# Shaping a minibinder against Vairimorpha ap19

This site on the clathrin coat assembly protein ap19 of Vairimorpha posed a problem of mixed chemistry. A binder had to cover exposed aliphatic and aromatic side chains on a helical surface, accommodate the acids and bases around them, and meet a neighbouring stretch of backbone with hydrogen bonds. All structures and binding outcomes described here were computed by a model, and none was measured.

Target sequence: MINKLLVFTENKETRIVRTYADTYTDDEIKEIILLEKDSNIIGDIIFKKFDDIYFCLVVKNENELYALGLINTLVETLNYKFPNLTDINFVYQFKEIYDIIDSMFVGGYVIQ

Starting minibinder, 76 residues: MEEIEFEDNVIDFIDSISDDEVTLYVYPEDIDEDDLESFFELAKKYGAKIKPVPEEDYVEIKISLENFEKLKKEAN

Predicted structure:
């Protein structure tokens, strides 16, 4: 199960957040990730950096490689929709990005 | 409510000044894409904190009063 999706910038600015279950706050996740930035897995926190943007999933009872695969799938889907995906897309086109995310996750469960 | 004119377009915002900080509200669907991009780069240049607020359909931009005055002058 996915408890939270967080997308944030290298300078700690939140871009996308979906909380499906009670878990770490945005600020707690950012602090944890930035202390161990050469990793992709810290306990239940699975994350990957693409350019200046961190994509993070907080999971419960999920395989970590599967969660990394979900991050890759999300980024590939977004890049297909927004060629040369950058921070400006998250800032000005967040409604379309939330629609894509909500097509992938419902209540913390992956849709196919 | 104050408006910033940017290259023949107007960016609507609600100005909130507290302790030398200005809060701007940008509604992306009401503004031309090229003007949005230019304003985004300008906001980043002057150290603005940029937060999309999906519940309200706007982007919240927080900037110091000093840097806001510089941004306005450059945007003229």
């Amino acid at each position: 199960m996915i408890n939270k999706l967080l997308v944030f910038t290298e300078n700690k600015e939140t871009r996308i957040v979906r909380t499906y279950a009670d878990t770490y706050t945005d600020d707690e996740i950012k602090e944890i990730i930035l202390l161990e930035k050469d990793s992709n897995i810290i306990g239940d926190i699975i994350f990957k950096k693409f350019d200046d943007i961190y994509f993070c999933l907080v999971v419960k009872n999920e395989n970590e490689l599967y969660a990394l695969g979900l991050i890759n799938t999300l980024v590939e889907t977004l890049n297909y929709k927004f060629p040369n995906l950058t921070d400006i897309n998250f800032v000005y086109q967040f409604k379309e990005i939330y629609d894509i995310i909500d097509s992938m996750f419902v209540g913390g469960y992956v849709i196919q | 409510m104050e408006e910033i004119e940017f290259e023949d377009n107007v960016i609507d915002f609600i100005d909130s000044i507290s302790d030398d900080e200005v809060t701007l509200y940008v509604y992306p669907e009401d503004i031309d894409e090229d003007d949005l991009e230019s304003f985004f780069e300008l906001a980043k240049k002057y150290g603005a904190k940029i937060k999309p607020v999906p519940e309200e359909d706007y982007v919240e931009i927080k900037i110091s009063l000093e840097n806001f005055e510089k941004l306005k002058k450059e945007a003229n």

At the start, the binder's first helix lay against the target's Asp87, Ile88, Val91 and Tyr92. Its fourth strand ran past target Glu13 and Arg15, and the following loop and fifth strand reached target Phe94, Lys95 and Tyr98. Each mutant was compared with the parent, the best design up to that point. All swaps were in the binder.

## The strands facing Val91, Tyr92 and Lys95

The first mutant combined Val26Ala, Lys49Glu and Val59Ala, in the third, fourth and fifth strands. Val59 had rested against target Val91 and Tyr92, while Val26 only grazed Tyr92 and Lys49 grazed target Glu13. The predicted effect was strongly negative, and the model could not place the binder reliably. The alanines may have removed hydrophobic support, and the new acid may have repelled Glu13, but the swaps could not be judged separately.

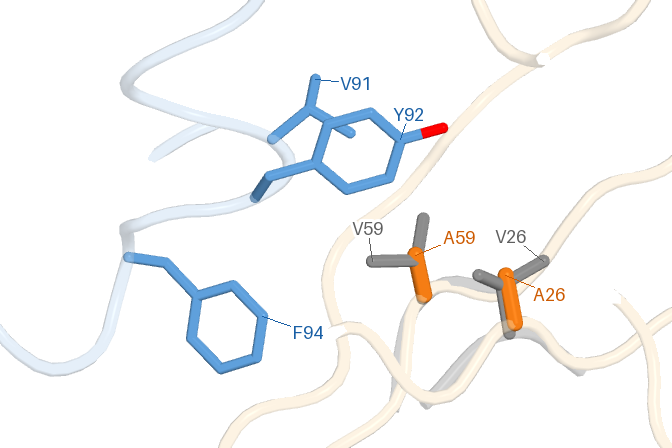
Val59Ala and Val26Ala on the parent's pose near target Val91, Tyr92 and Phe94, with old side chains gray, new ones orange and target residues blue. Dashes in these pictures mark polar contacts in a single prediction; the description keeps to bonds found in a majority of the models.

Asp57Tyr replaced a fifth-strand acid that lay against target Lys95 and formed a salt bridge with it. By the model, this mutant was far less likely to bind, and no dependable arrangement emerged. Tyrosine is neutral and much larger, so the lost charge pair, the added bulk or both probably mattered.

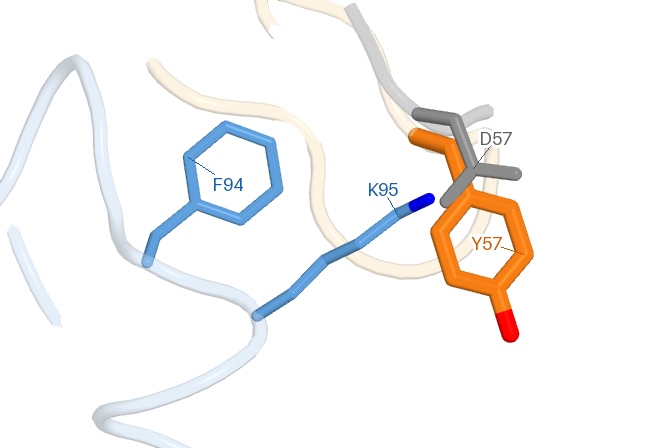
Asp57Tyr beside target Phe94 and Lys95.

## The first helix and its neighbours

Phe39Val shrank a helix residue that only brushed target Tyr92. The predicted effect was negative. Val39 kept no consistent target contact, and although binder Glu33 now reached Tyr92, Phe40 and Val59 left that ring and Leu36 lost its backbone hydrogen bond to it. Phe39 may have served mainly to hold its neighbours in position.

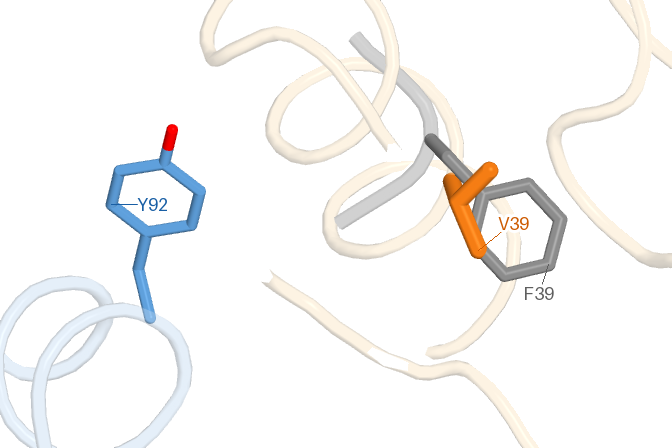
Phe39Val near target Tyr92.

Phe40Ile, Lys49Arg and Pro52Gln came together. Phe40, in the helix, had covered target Asp87, Ile88, Val91 and Tyr92. In the fourth strand, Pro52 had touched target Arg15, Val91 and Phe94, and Lys49 had skimmed Glu13. The model rated this mutant much less likely to bind and found no convincing placement. Changing both a broad aromatic face and a compact ring plausibly spoiled the hydrophobic fit, though no single swap could be blamed.

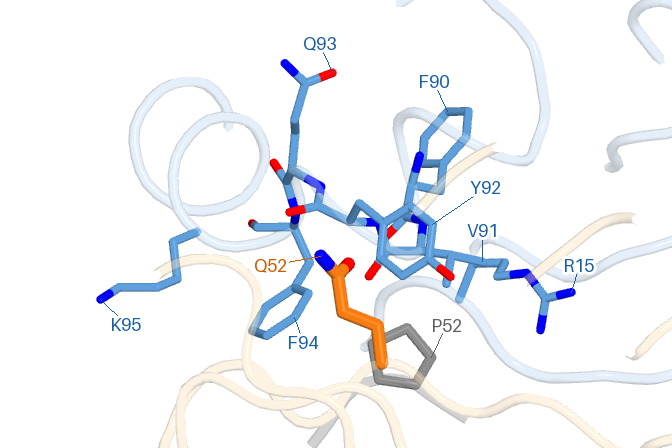
Pro52Gln on the parent's pose, with target Arg15, Val91, Phe94 and surrounding residues.

Another mutant carried Phe40Val, Lys44Tyr and Asp57Glu. These altered the same phenylalanine, a helix lysine with no regular target contact, and the acid paired with target Lys95. A large negative effect was predicted, again without a trustworthy complex. Valine offers far less surface than phenylalanine, and glutamate holds its charge farther out than aspartate. Either could have contributed, as could the tyrosine.

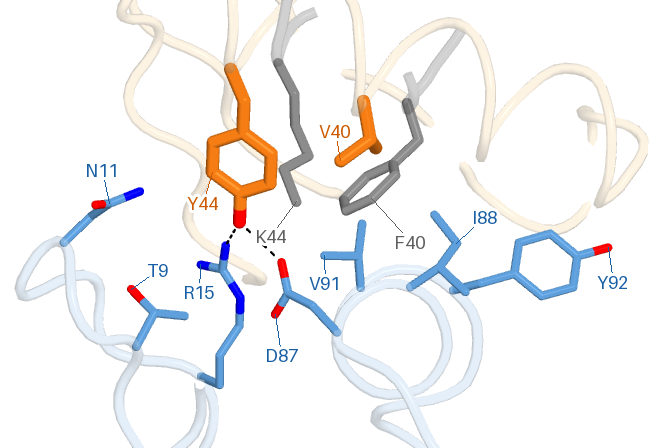
Phe40Val and Lys44Tyr, with target residues including Arg15, Asp87, Ile88, Val91 and Tyr92.

Phe39Trp enlarged the helix residue at the fringe of target Tyr92. It left the design less likely to bind, by the model. Trp39 made no lasting target contact, and the backbone hydrogen bond from binder Leu36 to Tyr92 disappeared. Since smaller and larger replacements both hurt, phenylalanine probably suited the binder's own packing here.

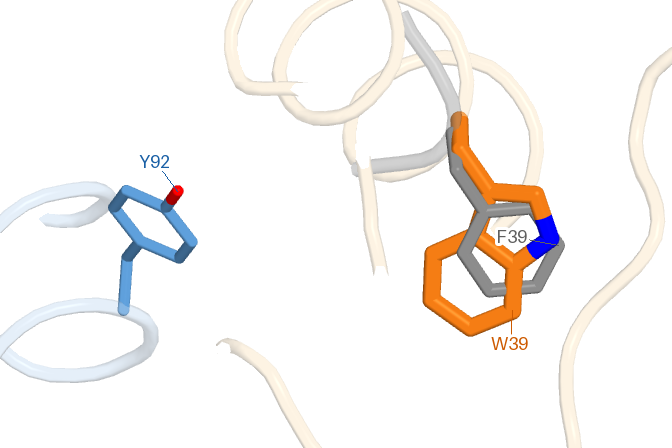
Phe39Trp near target Tyr92.

## The fourth strand and the adjoining helix

Ile50Leu and Lys51Glu changed neighbours in the fourth strand. Ile50 had hydrogen-bonded through its backbone to target Glu13 and Arg15 while touching Val91, whereas Lys51 had no settled partner. The predicted effect was positive, and this mutant became the parent.

Leu50 kept the isoleucine's interactions, and Glu51 lay against Glu13 and hydrogen-bonded to the backbone of target Thr14. In the binder's helix, Lys44 gained a salt bridge to Asp87, Glu41 reached Ile88 and Glu37 reached Tyr92. In exchange, Leu36 lost its hydrogen bond, Phe40 left Asp87 and Val59 left Tyr92. A better anchored strand may have reseated the helix, but the credit belonged to the pair.

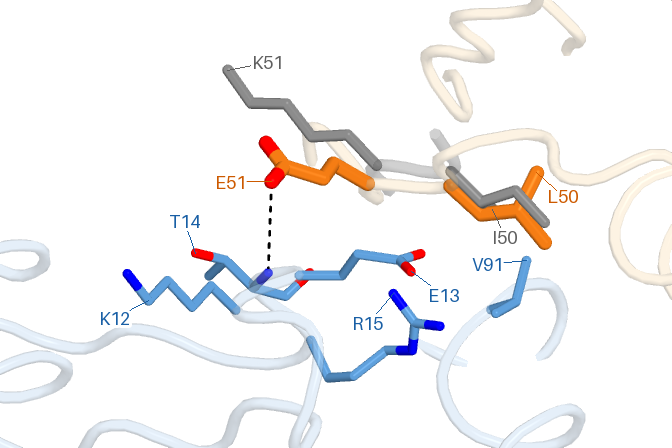
Ile50Leu and Lys51Glu beside target Lys12, Glu13, Thr14, Arg15 and Val91.

Glu37Lys reversed the charge of a helix residue lying across target Ile88 and Tyr92. By the model, the mutant was more likely to bind, and the swap was carried forward. Lys37 touched the same residues. Binder Glu33 reached Tyr92 as Leu36 left it, and Pro52 drew away from Arg15 and Val91. Like charges also came close, binder Glu33 to target Glu96 and binder Lys44 to target Arg15.

These contacts did not readily explain the gain. Perhaps it helped to remove an acid from beside hydrophobic groups, which lysine's long methylene chain can cover.

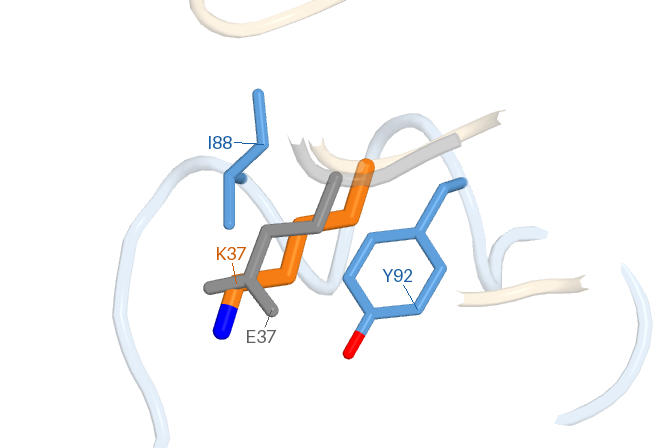
Glu37Lys against target Ile88 and Tyr92.

Lys49Ser shortened a fourth-strand residue that by then rested against target Glu13. The predicted effect was neutral, so the parent stayed. Ser49 still touched Glu13, and binder Pro52 regained Arg15. The contact apparently needed neither lysine's length nor its charge.

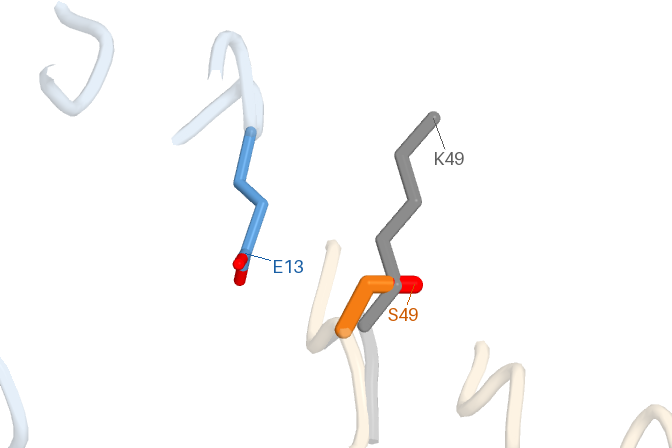
Lys49Ser next to target Glu13.

Pro52Ala removed the ring that sat against target Phe94. This alone made the design far less likely to bind, by the model, which could no longer settle on a placement. Proline both restricts the backbone and packs well against aromatic rings, and alanine probably replaced neither function. The earlier mutant containing Gln52 was consistent with that reading.

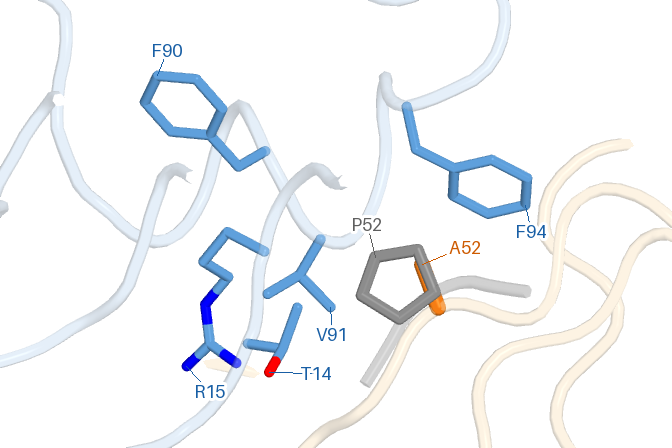
Pro52Ala among target Thr14, Arg15, Phe90, Val91 and Phe94.

## Around Tyr92 and Phe94

Pro28Met and Lys37Gln altered a loop proline, by then touching target Phe94, and the helix lysine over Ile88 and Tyr92. The model found the mutant about as likely to bind as the parent, and it was set aside. Met28 reached both aromatic rings, while Gln37 lay against Tyr92 and hydrogen-bonded to it but left Ile88. A salt bridge between binder Glu55 and target Arg18 was also lost. Gains and losses may have cancelled, and a positive charge at position 37 seemed dispensable in this combination.

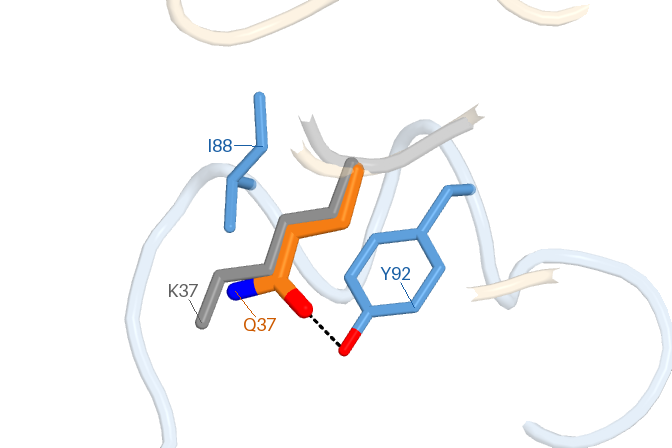
Lys37Gln beside target Ile88 and Tyr92.

The next mutant joined Glu33Gln, Pro54Glu and Tyr58Arg. In the helix, Glu33 had touched target Tyr92 while lying near the like charge of Glu96. Pro54, in a loop, had rested on target Phe94 and Tyr98, and fifth-strand Tyr58 had only grazed Phe94. The predicted effect was positive, and all three swaps were kept.

Gln33 stayed on Tyr92 and hydrogen-bonded to target Gln93 and Glu96. Glu54 retained the aromatic contacts and took over the Arg18 salt bridge from Glu55, while Arg58 remained peripheral. Turning a repulsion into hydrogen bonds was a plausible benefit, as was the relocated acid, but neither was tested alone.

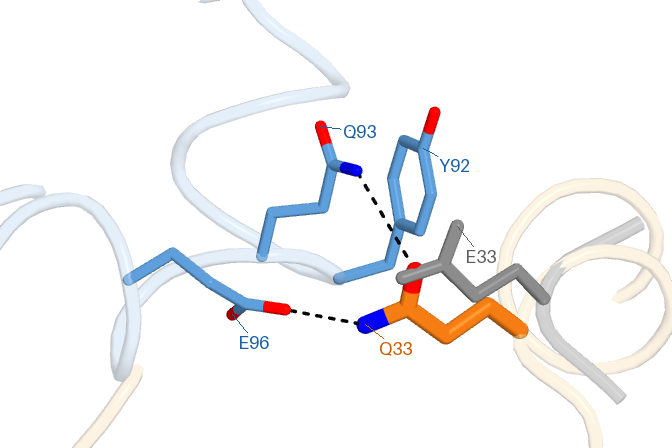
Glu33Gln with target Tyr92, Gln93 and Glu96.

## Side chains near Glu13 and the hydrophobic patch

Asn9Gln, Lys49Ser and Leu50Phe were tried together. Asn9, in the second strand, had no regular target contact, Lys49 touched target Glu13, and Leu50 supplied backbone hydrogen bonds and packing against Val91. Binding became less likely, by the model.

Gln9 stayed out of contact, and Ser49 and Phe50 kept their predecessors' interactions. Elsewhere in the binder, Pro28 left Phe94, Lys37 left Ile88 and Gln33 lost its bond to Glu96, although Glu29 paired with Lys95 and Leu36 returned to Tyr92. Because Lys49Ser alone had been neutral, the bulky phenylalanine was a reasonable suspect for the shift, though Asn9Gln could not be excluded.

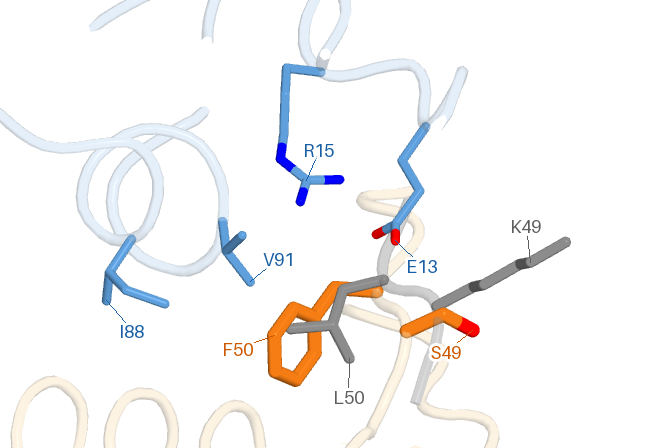
Leu50Phe and Lys49Ser near target Glu13, Arg15, Ile88 and Val91.

Pro28Val and Lys49Ser changed the loop residue on target Phe94 and the strand residue on Glu13. The predicted effect was negligible, and neither swap was adopted from this mutant. Both contacts persisted, suggesting that position 28 accepted other nonpolar side chains.

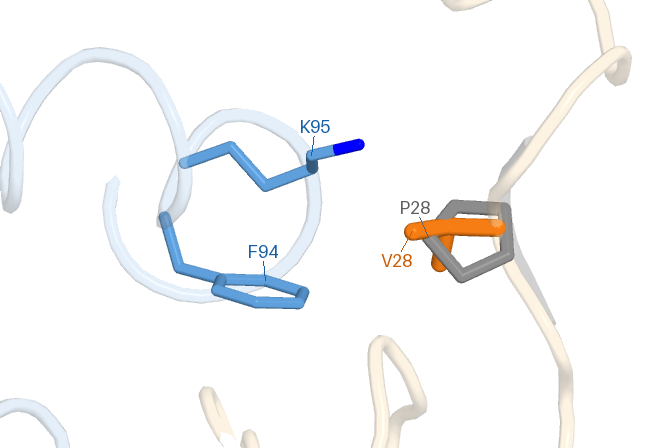
Pro28Val near target Phe94 and Lys95.

Gln33Lys, Lys37Trp and Phe40Met remade the helix face. Gln33 had touched target Tyr92 and bonded to Gln93 and Glu96, Lys37 had spanned Ile88 and Tyr92, and Phe40 had covered Ile88, Val91 and Tyr92. The predicted effect was large and negative.

Lys33 touched Ile88 and Tyr92 without the hydrogen bonds, Trp37 kept only Ile88, and Met40 kept only Val91. Binder Glu41 left Ile88 and Leu50 left Val91. New packing by Pro28 and Leu36 on Tyr92, and by Asp57 on Lys95, evidently did not compensate. The swaps together probably disturbed the helix's seating.

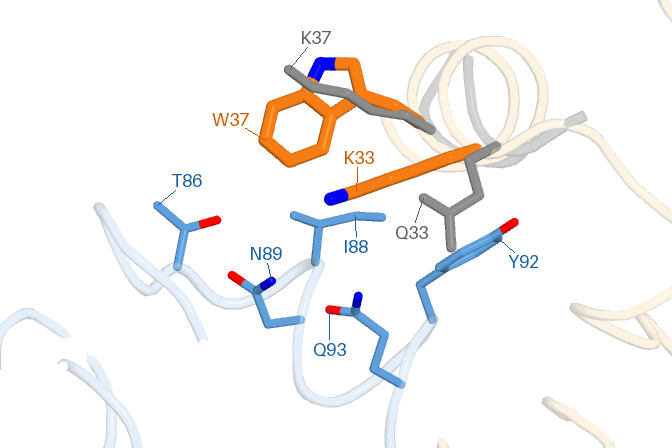
Gln33Lys and Lys37Trp, with the parent laid onto the mutant's pose, near target Ile88, Asn89, Tyr92 and Gln93.

Glu2Lys, Asp12Gly and Lys49Ser formed another mutant. Glu2, in a loop, and Asp12, in the second strand, had no consistent target contacts, while Lys49 touched Glu13. The model judged it more likely to bind, and it replaced the parent. Lys2 and Gly12 stayed out of contact and Ser49 remained on Glu13, so the interface offered no explanation. With Lys49Ser previously neutral, a change in overall charge or in the binder's fold was one possibility.

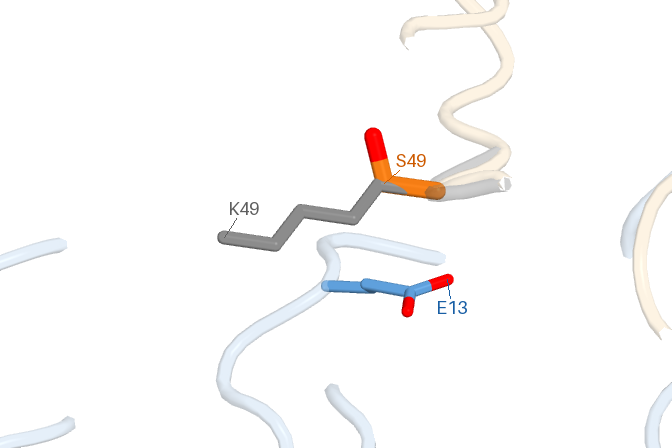
Lys49Ser beside target Glu13.

## The whole interface

That mutant was the best design overall. By the model, it was far more likely to bind than the starting design, and its interface was predicted with confidence. It carried Glu2Lys, Asp12Gly, Glu33Gln, Glu37Lys, Lys49Ser, Ile50Leu, Lys51Glu, Pro54Glu and Tyr58Arg.

Final sequence: MKEIEFEDNVIGFIDSISDDEVTLYVYPEDIDQDDLKSFFELAKKYGASLEPVEEEDRVEIKISLENFEKLKKEAN

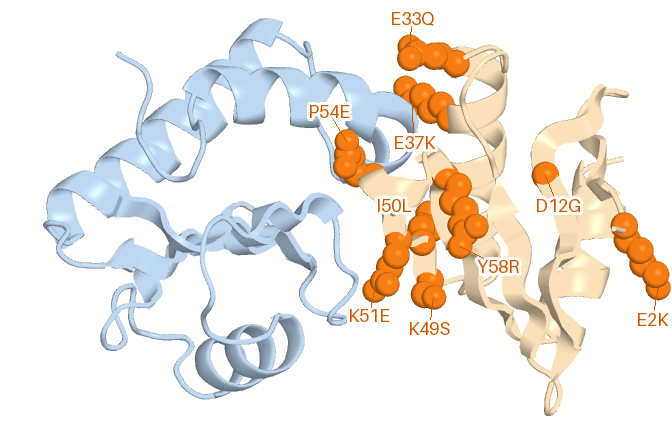
The final complex, with the target pale blue, the binder pale orange and side chains that differ from the start as orange spheres.

The predictions favored nonpolar cover for target Ile88, Val91, Tyr92 and Phe94. Binder Phe40 supplied a broad aromatic face, Pro52 a rigid ring, and Leu50 and Val59 aliphatic packing, with Phe39 probably supporting them from behind. Lysine was preferred to glutamate at position 37, while positions 28 and 49 were more forgiving.

Around that patch, the favored design matched polar partners. Binder Asp57 paired with target Lys95, Glu54 with Arg18 and Lys44 with Asp87, while neutral Gln33 bonded to Gln93 and Glu96. The backbone of Leu50 held target Glu13 and Arg15, and Glu51 bonded to the backbone of Thr14.

The clearest things to avoid, by the model, were resizing Phe39, trimming Pro52 to alanine and replacing Asp57 with a bulky neutral ring. On less direct evidence from combined swaps, the predictions also favored keeping Phe40 and Val59 and avoiding an aromatic side chain at position 50.